Editing a nanobody against a Haladaptatus glycerol dehydratase reactivase subunit

Let us begin with a methionine. It sits on a helix of our target, near two acidic side chains, with the nanobody's CDR2 gathered around it. That target is a glycerol dehydratase reactivase beta/small subunit family protein from an unclassified Haladaptatus, and our binder is a VHH of 115 residues.

Here is the target: MSNTVPSLRPQILVYHHGGRCDVLDFVEYGIEEEGVPWQVERIPRDELLMVANMAAEDSRLGIGIAIGDGNPSRIVLQHERMPEEQPIFDLSSPTTTQARLLGANSARLAKRTPLKRIRE

And here is the starting design: QVQLQESGGGLVQAGGSLRLSCAASGSIVSYVNMTWYRQAPGKQREWVATMSPSGRKLYASSVEGRFTLSRDNAKNTVYLQMNSLKPEDTAVYYCNLNYDDVDYWGQGTQVTVSS

Co-folded model of the target and the binder:
Amino acid sequence: MSNTVPSLRPQILVYHHGGRCDVLDFVEYGIEEEGVPWQVERIPRDELLMVANMAAEDSRLGIGIAIGDGNPSRIVLQHERMPEEQPIFDLSSPTTTQARLLGANSARLAKRTPLKRIRE
Amino acid sequence: QVQLQESGGGLVQAGGSLRLSCAASGSIVSYVNMTWYRQAPGKQREWVATMSPSGRKLYASSVEGRFTLSRDNAKNTVYLQMNSLKPEDTAVYYCNLNYDDVDYWGQGTQVTVSS
Repeated sequence: MSNTVPSLRPQILVYHHGGRCDVLDFVEYGIEEEGVPWQVERIPRDELLMVANMAAEDSRLGIGIAIGDGNPSRIVLQHERMPEEQPIFDLSSPTTTQARLLGANSARLAKRTPLKRIRE
Repeated sequence: QVQLQESGGGLVQAGGSLRLSCAASGSIVSYVNMTWYRQAPGKQREWVATMSPSGRKLYASSVEGRFTLSRDNAKNTVYLQMNSLKPEDTAVYYCNLNYDDVDYWGQGTQVTVSS
């Protein structure tokens, strides 16, 4: 009865505003390279700090990512123990390289391994 | 495999109310995002509201203040209370959840708001 419930799996949650885009793809590549499970869902809200906080609260790993595909685009990486207004990373107009590094860092945060530097 | 069944749609005059139900076939509603979408004829399906596993409730701006989410975990059911209904709320309403990267949809329930 409860053997395949998704919210019981320890996974990073990635909530994105719009359709799929390069930023989302590269975030996923970064997470996959580090070997931590994740799930993507669409939450079409512009309040990305709130959305990232919600994703972290919903995650059994306590880690959430919010992706806005507006102009400028934005990625927010959050941990459940951080205040909503103090995310781990908050990147405006990220390159695909920065998106990939943020994805990798979300997984590294879950594994408690050193985070990679994200150059601005 | 998850099955979703919507109910509670119908015909109502503008300003009226309806309560939609989405019953899931497993004990899942408090563990996944439970989302309502709607689709009017000739239009794209649009997001209406989401209830998160932690109970946080998010609404599209077009319905905020008029629609309210709730859930009954014992019945594995999510509700959408729709008040102050307008003709532009006329649509087929769908319940949705994502589980293990697969989207599950109910069959939909028709809501028609007459002026």

Nothing here is measured in a lab: every structure is predicted, and every effect is called from a computed assessment of the interface. Numbering runs sequentially along each chain and follows no antibody scheme.

The methionine is target M54, and its helix also presents M50, N53, E57 and D58 to CDR2. On the target's strands, Y15 and E41 hydrogen-bond to binder N33, and Q39 to binder N98. The target's N-terminal loop meets binder Y31 and Y99, while target P44 and R45 rest against framework W47. Each round edits the best binder so far, which we call the incumbent.

Round 1. We try R56->S in CDR2, where the arginine hydrogen-bonds to target N53, lies against M54 and forms a salt bridge with E57. In the prediction, this variant looks like a far worse binder than the incumbent. It has no reliable pose to inspect, but serine is presumably too short to cover the methionine and has no charge to offer the glutamate.

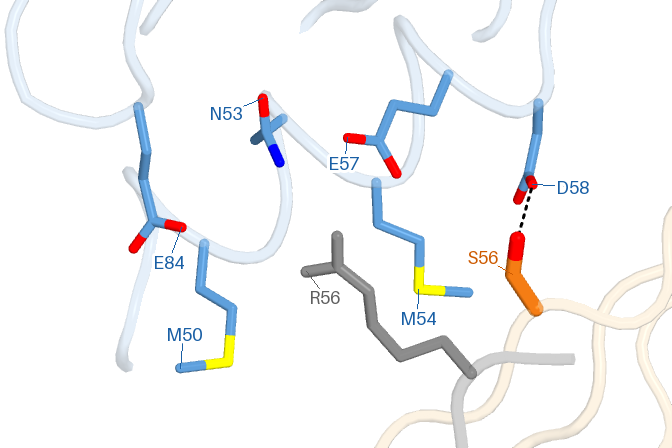
R56->S is shown near target N53, M54 and E57, with the old side chain gray, the new one orange and target residues blue. The close-ups each come from a single predicted structure, whose polar contacts are dashed; the discussion ignores those that don't recur across predictions.

Round 2. Next is I28->E/S54->H/Y59->E. In CDR2, S54 hydrogen-bonds to target D58 and Y59 grazes target R45, while I28 in CDR1 brushes target V5 and P6. The model says these edits greatly weaken the interface, and it cannot place the binder with confidence. Losing the serine's hydrogen bond may matter, as may adding negative charge near an acidic site, but we cannot separate the causes.

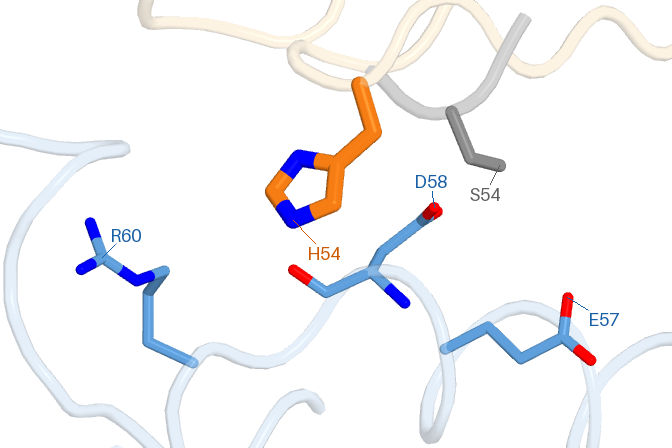
S54->H is shown with target E57, D58 and R60.

Round 3. Now take S52->P, at a CDR2 serine that sits against target M54. Set against the incumbent, this variant's predicted binding is far inferior. No trustworthy pose emerges. Proline removes a hydroxyl and a backbone NH and restricts the chain, so it may distort the loop facing the helix.

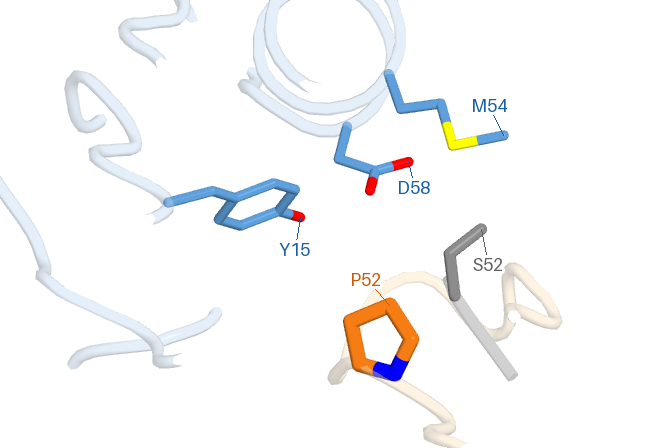
S52->P is shown with target Y15, M54 and D58.

Round 4. S52->T/L58->V/Y59->A lies wholly in CDR2. Binder S52 touches target M54, L58 covers target M50 and M54, and Y59 just reaches target R45. As modelled, the variant looks like a much worse binder, and its placement is uncertain. Valine may fall short of the methionines, or threonine's extra methyl may crowd the loop, though neither is tested alone.

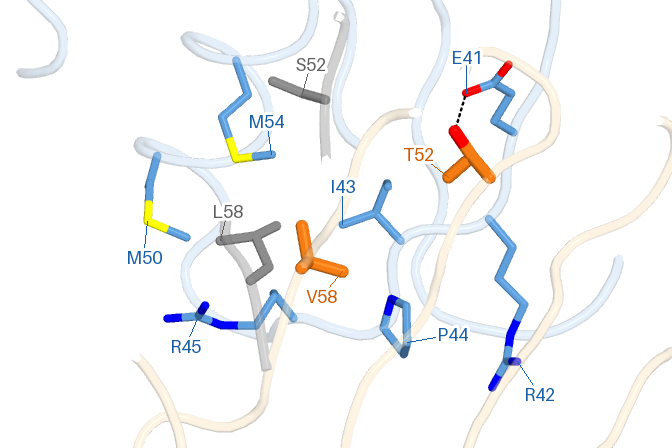
L58->V and S52->T are shown with target I43, P44, R45, M50 and M54.

Round 5. With P53->N we replace a CDR2 proline that leans on target D58. The model says this sharply weakens the interface, and it offers no dependable pose. Perhaps the ring supplies both a compact contact surface and a fixed bend, and this design relies on them.

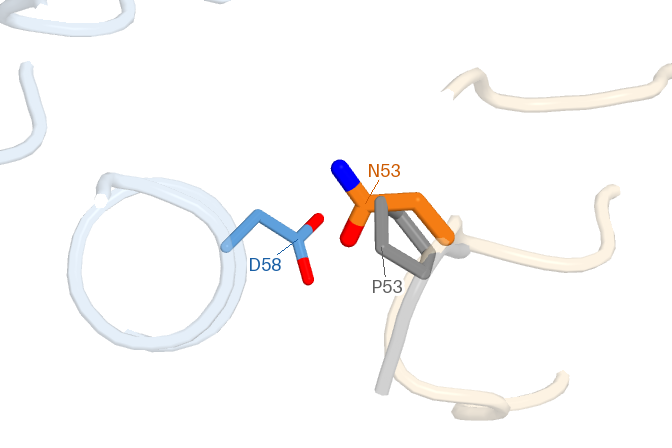
P53->N is shown beside target D58.

Round 6. We move to CDR1 for Y31->K. The tyrosine lies along target V5, S7 and L8, with a backbone hydrogen bond to S7. Compared with the incumbent, the variant's computed binding is far inferior. Its contacts are unresolved, but a flexible, charged lysine plausibly gives up nonpolar contact that the interface, as it stands, cannot spare.

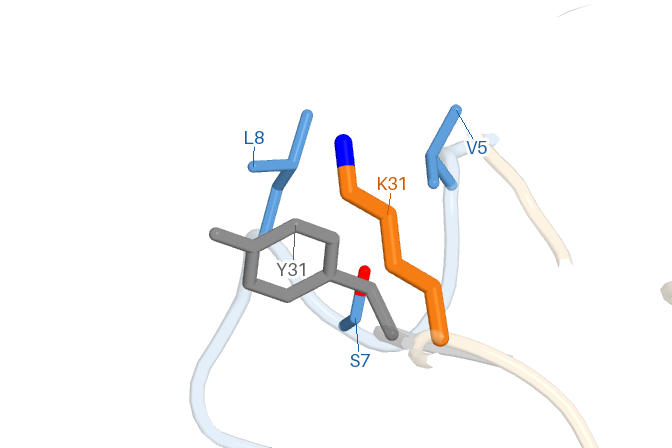
Y31->K is shown with target V5, S7 and L8.

Round 7. R56->G returns us to the arginine that engages target N53, M54 and E57. The predicted variant looks like a far poorer binder than the incumbent, with no settled pose. Glycine and serine both lack the arginine's reach and charge, which suggests that this shared loss is what hurts.

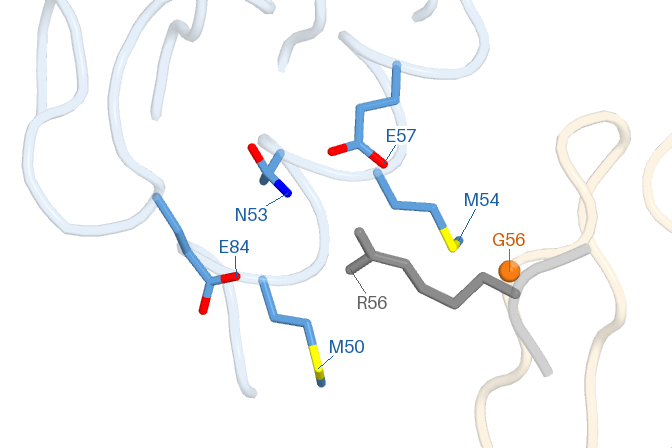
R56->G is shown with target M50, N53, M54 and E57.

Round 8. In CDR3 we try Y99->T, where the tyrosine rests on target V5 and P6. The model says the edit severely weakens the interface, leaving the binding arrangement in doubt. Aromatic rings stack well on proline, and a small threonine probably cannot cover the same surface.

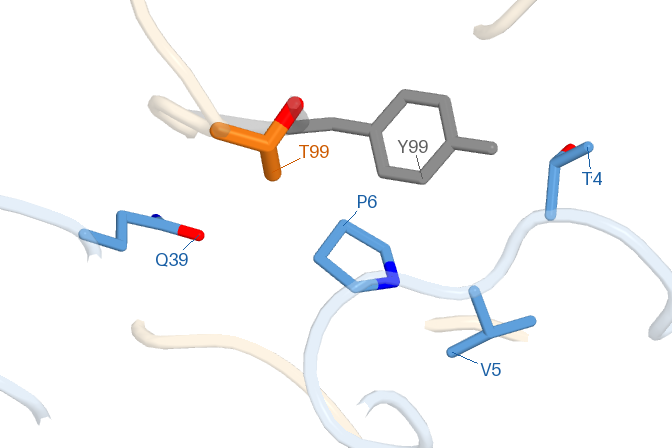
Y99->T, laid onto the earlier design's pose, is shown with target T4, V5, P6 and Q39.

Round 9. Consider S52->R, again at the serine beside target M54. We set it against the incumbent and find its predicted binding far inferior. There is no convincing pose. Although the target has acidic residues nearby, arginine may simply be too large for the space that serine occupies.

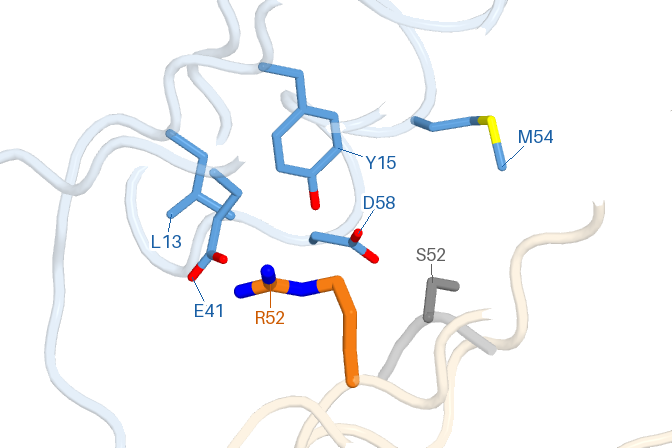
S52->R is shown with target Y15, E41, M54 and D58.

Round 10. D101->N changes a CDR3 aspartate that has no consistent contact with the target. In the prediction, this variant looks like a far better binder, and it replaces the starting design as the incumbent. Binder N101 hydrogen-bonds to the backbone of target W38 and lies against Q39, while binder Y99 gains a hydrogen bond to the backbone of target S7. The likely reason is that an amide can donate a hydrogen bond to a strand's backbone, which a charged carboxylate cannot. It also costs less to take out of water.

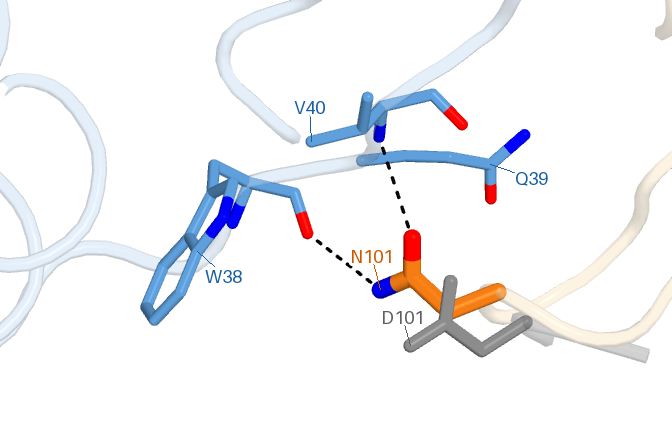
D101->N is shown with target W38, Q39 and V40.

Round 11. Carrying N101 forward, we try S27->P/S52->L/Y59->V. Binder S52 contacts target M54, while S27 in CDR1 and Y59 only skim target V5 and R45, respectively. The model says the combination greatly weakens the interface, and no clear pose results. Crowding at position 52 would fit the earlier rounds, but the other edits may contribute.

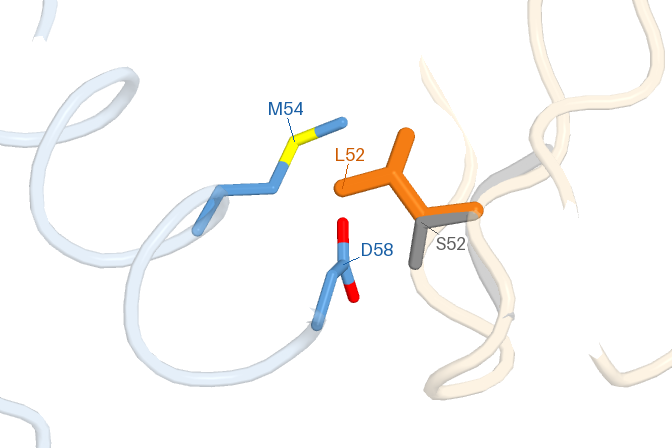
S52->L, laid onto the earlier design's pose, is shown with target M54 and D58.

Round 12. Next comes N33->P/Y99->I/N101->D. In CDR1, N33 hydrogen-bonds to target Y15 and E41. In CDR3, Y99 engages target P6 and the S7 backbone, and N101 engages target Q39 and the W38 backbone. Beside the incumbent, the variant's computed binding is far inferior.

Here we do have a pose to read. Binder P33 touches target Y15, E41 and I43 without the hydrogen bonds, I99 keeps only target P6, and D101 trades its strand contacts for a salt bridge with target R20. Elsewhere, binder V32 reaches target P6, S54 gains a backbone hydrogen bond to target D58, and N98 loses contact with target E41. The new contacts apparently cannot repay the lost hydrogen bonds, though the blame cannot be divided among the edits.

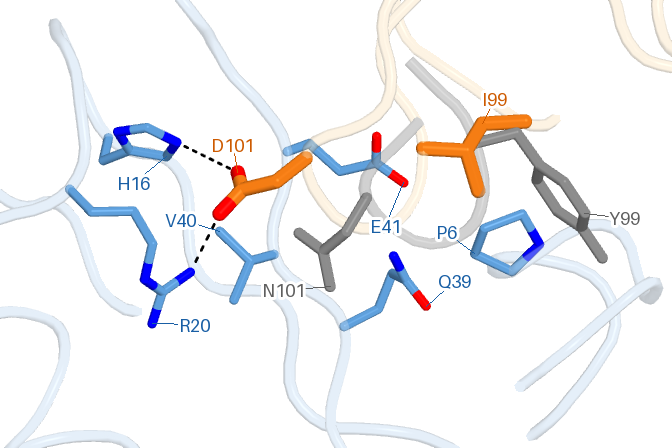
Y99->I and N101->D are shown with target P6, R20 and Q39, with the old binder laid onto the new pose.

Round 13. Now we try N33->Q/R56->D/D100->Q. Binder N33 bonds to target Y15 and E41, and R56 meets target M54 and E57. D100 in CDR3 has a salt bridge with target R9 and a backbone hydrogen bond to Q39. As modelled, the variant looks like a much worse binder and cannot be placed reliably. Aspartate at 56 would probably repel target E57, but the longer side chain at 33 and the lost charge at 100 are suspects too.

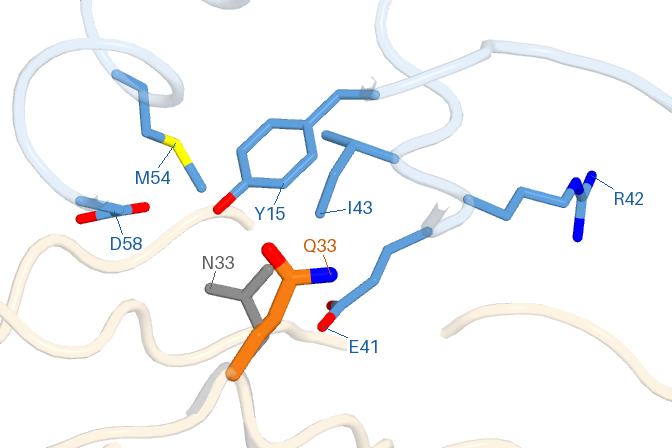
N33->Q, laid onto the earlier design's pose, is shown with target Y15, E41 and I43.

Round 14. In S52->N/N98->G/D100->G, the serine touches target M54, the asparagine bonds to target Q39 and rests on E41, and the aspartate engages target R9 and Q39. The model says these edits weaken the interface drastically, with no credible pose. Two glycines may strip CDR3 of contacts and loosen it, although the edit at 52 could be costly by itself.

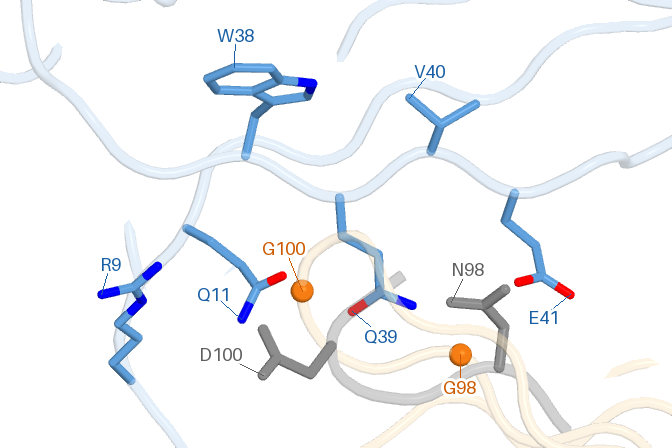
D100->G and N98->G are shown with target R9, Q39 and E41.

Round 15. G26->F/P53->H/N98->I spans all three CDRs. Binder G26 has no stable target contact, P53 leans on target D58, and N98 bonds to target Q39 and touches E41. Set against the incumbent, the variant's predicted binding is superior, so we carry all three edits forward. F26 now lies on target P6, H53 touches target D58 and hydrogen-bonds to its backbone, and I98 rests across target Q39 and E41. Added nonpolar contact may explain the gain, since even glutamine and glutamate have hydrocarbon stems, but this round singles out no edit.

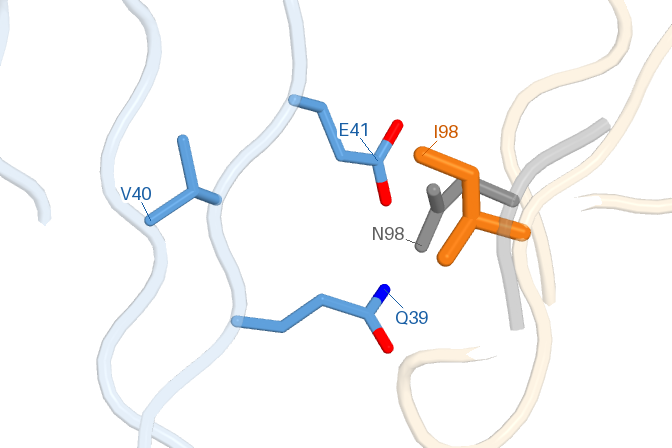
N98->I is shown with target Q39, V40 and E41.

Round 16. We apply Y31->K to this incumbent, whose tyrosine lies against target V5 and L8. In the prediction, the variant looks like neither a better nor a worse binder, so the tyrosine stays. K31 only grazes target V5, while binder S54 gains a backbone hydrogen bond to target D58 and binder Y99 bonds to the backbone of target P6. Recall the large penalty for this edit in round 6. The contacts acquired since then may make the interface less dependent on the ring.

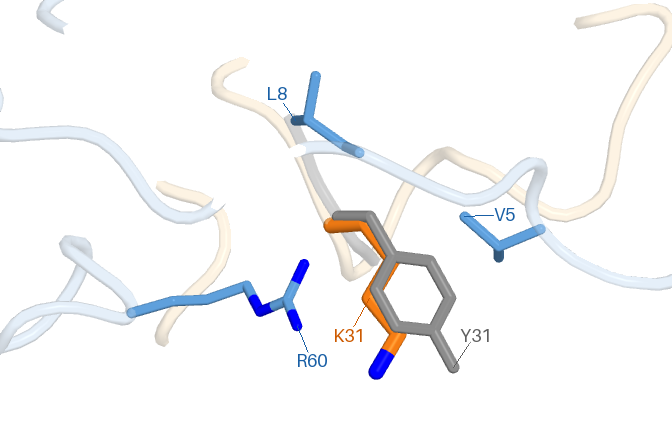
Y31->K is shown with target V5, L8 and R60.

Round 17. H53->P restores the original CDR2 residue, replacing a histidine that touches target D58 and bonds to its backbone. The model says this strengthens the interface, and the variant becomes the incumbent. P53 still leans on target D58 but lacks the hydrogen bond, binder S52 loses contact with target M54, and binder S54 loses its bond to target D58. The contacts do not explain the gain, though proline may help hold the loop in shape. The improvement in round 15 therefore probably comes from F26, I98 or both.

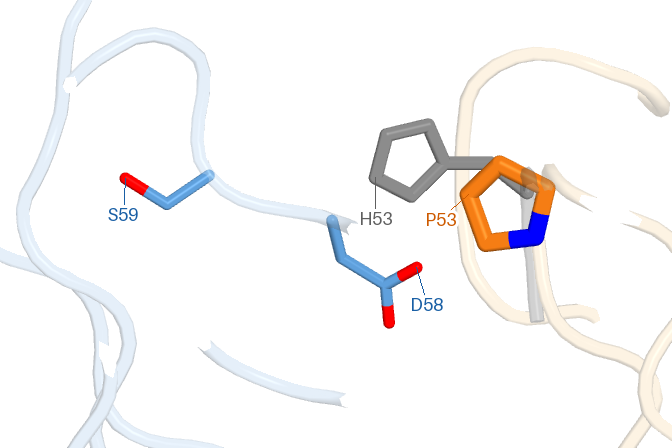
H53->P is shown with target D58 and S59.

Our best design overall is thus the starting nanobody with G26->F/N98->I/D101->N. It has a confidently modelled interface and is predicted to bind far better than the start.

Here is its sequence: QVQLQESGGGLVQAGGSLRLSCAASFSIVSYVNMTWYRQAPGKQREWVATMSPSGRKLYASSVEGRFTLSRDNAKNTVYLQMNSLKPEDTAVYYCNLIYDNVDYWGQGTQVTVSS

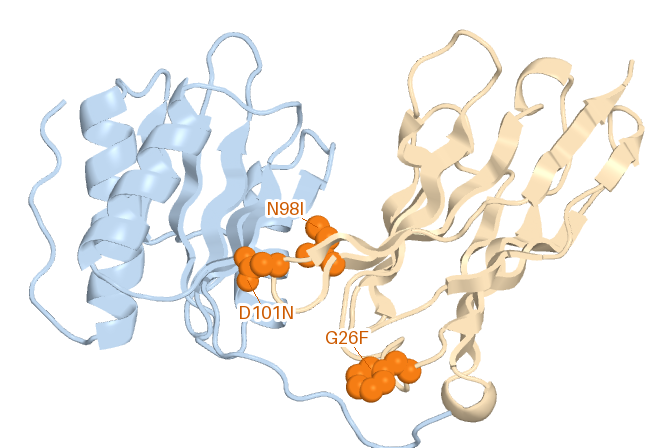
The whole final complex is shown with the target pale blue, the binder pale orange and the side chains of G26->F/N98->I/D101->N as orange spheres.

So what does this target want? Along its strands, the predictions favor a neutral amide at binder position 101, our clearest single gain, which in the final model hydrogen-bonds to target Q11, W38 and Q39. The favored design also has I98 across target Q39 and E41, D100 paired with target R9, and N33 bonded to target Y15 and E41, although none of these is tested alone.

At the helix, the predictions favor a long, positive R56 for target M54 and E57, a small serine at 52 and a proline at 53. Nonpolar L58 remains over the target's methionines, and the untested framework W47 over target P44 and R45. At the N-terminal loop they favor aromatic rings around target P6, most clearly binder Y99 and possibly F26, while the need for Y31 depends on the rest of the interface.

They argue against aspartate at binder position 101, against shortening R56 or Y99, and against bulk or proline at 52. They also caution us against choosing by hydrogen bonds alone, because at position 53 the preferred residue is the one that gives such a bond up.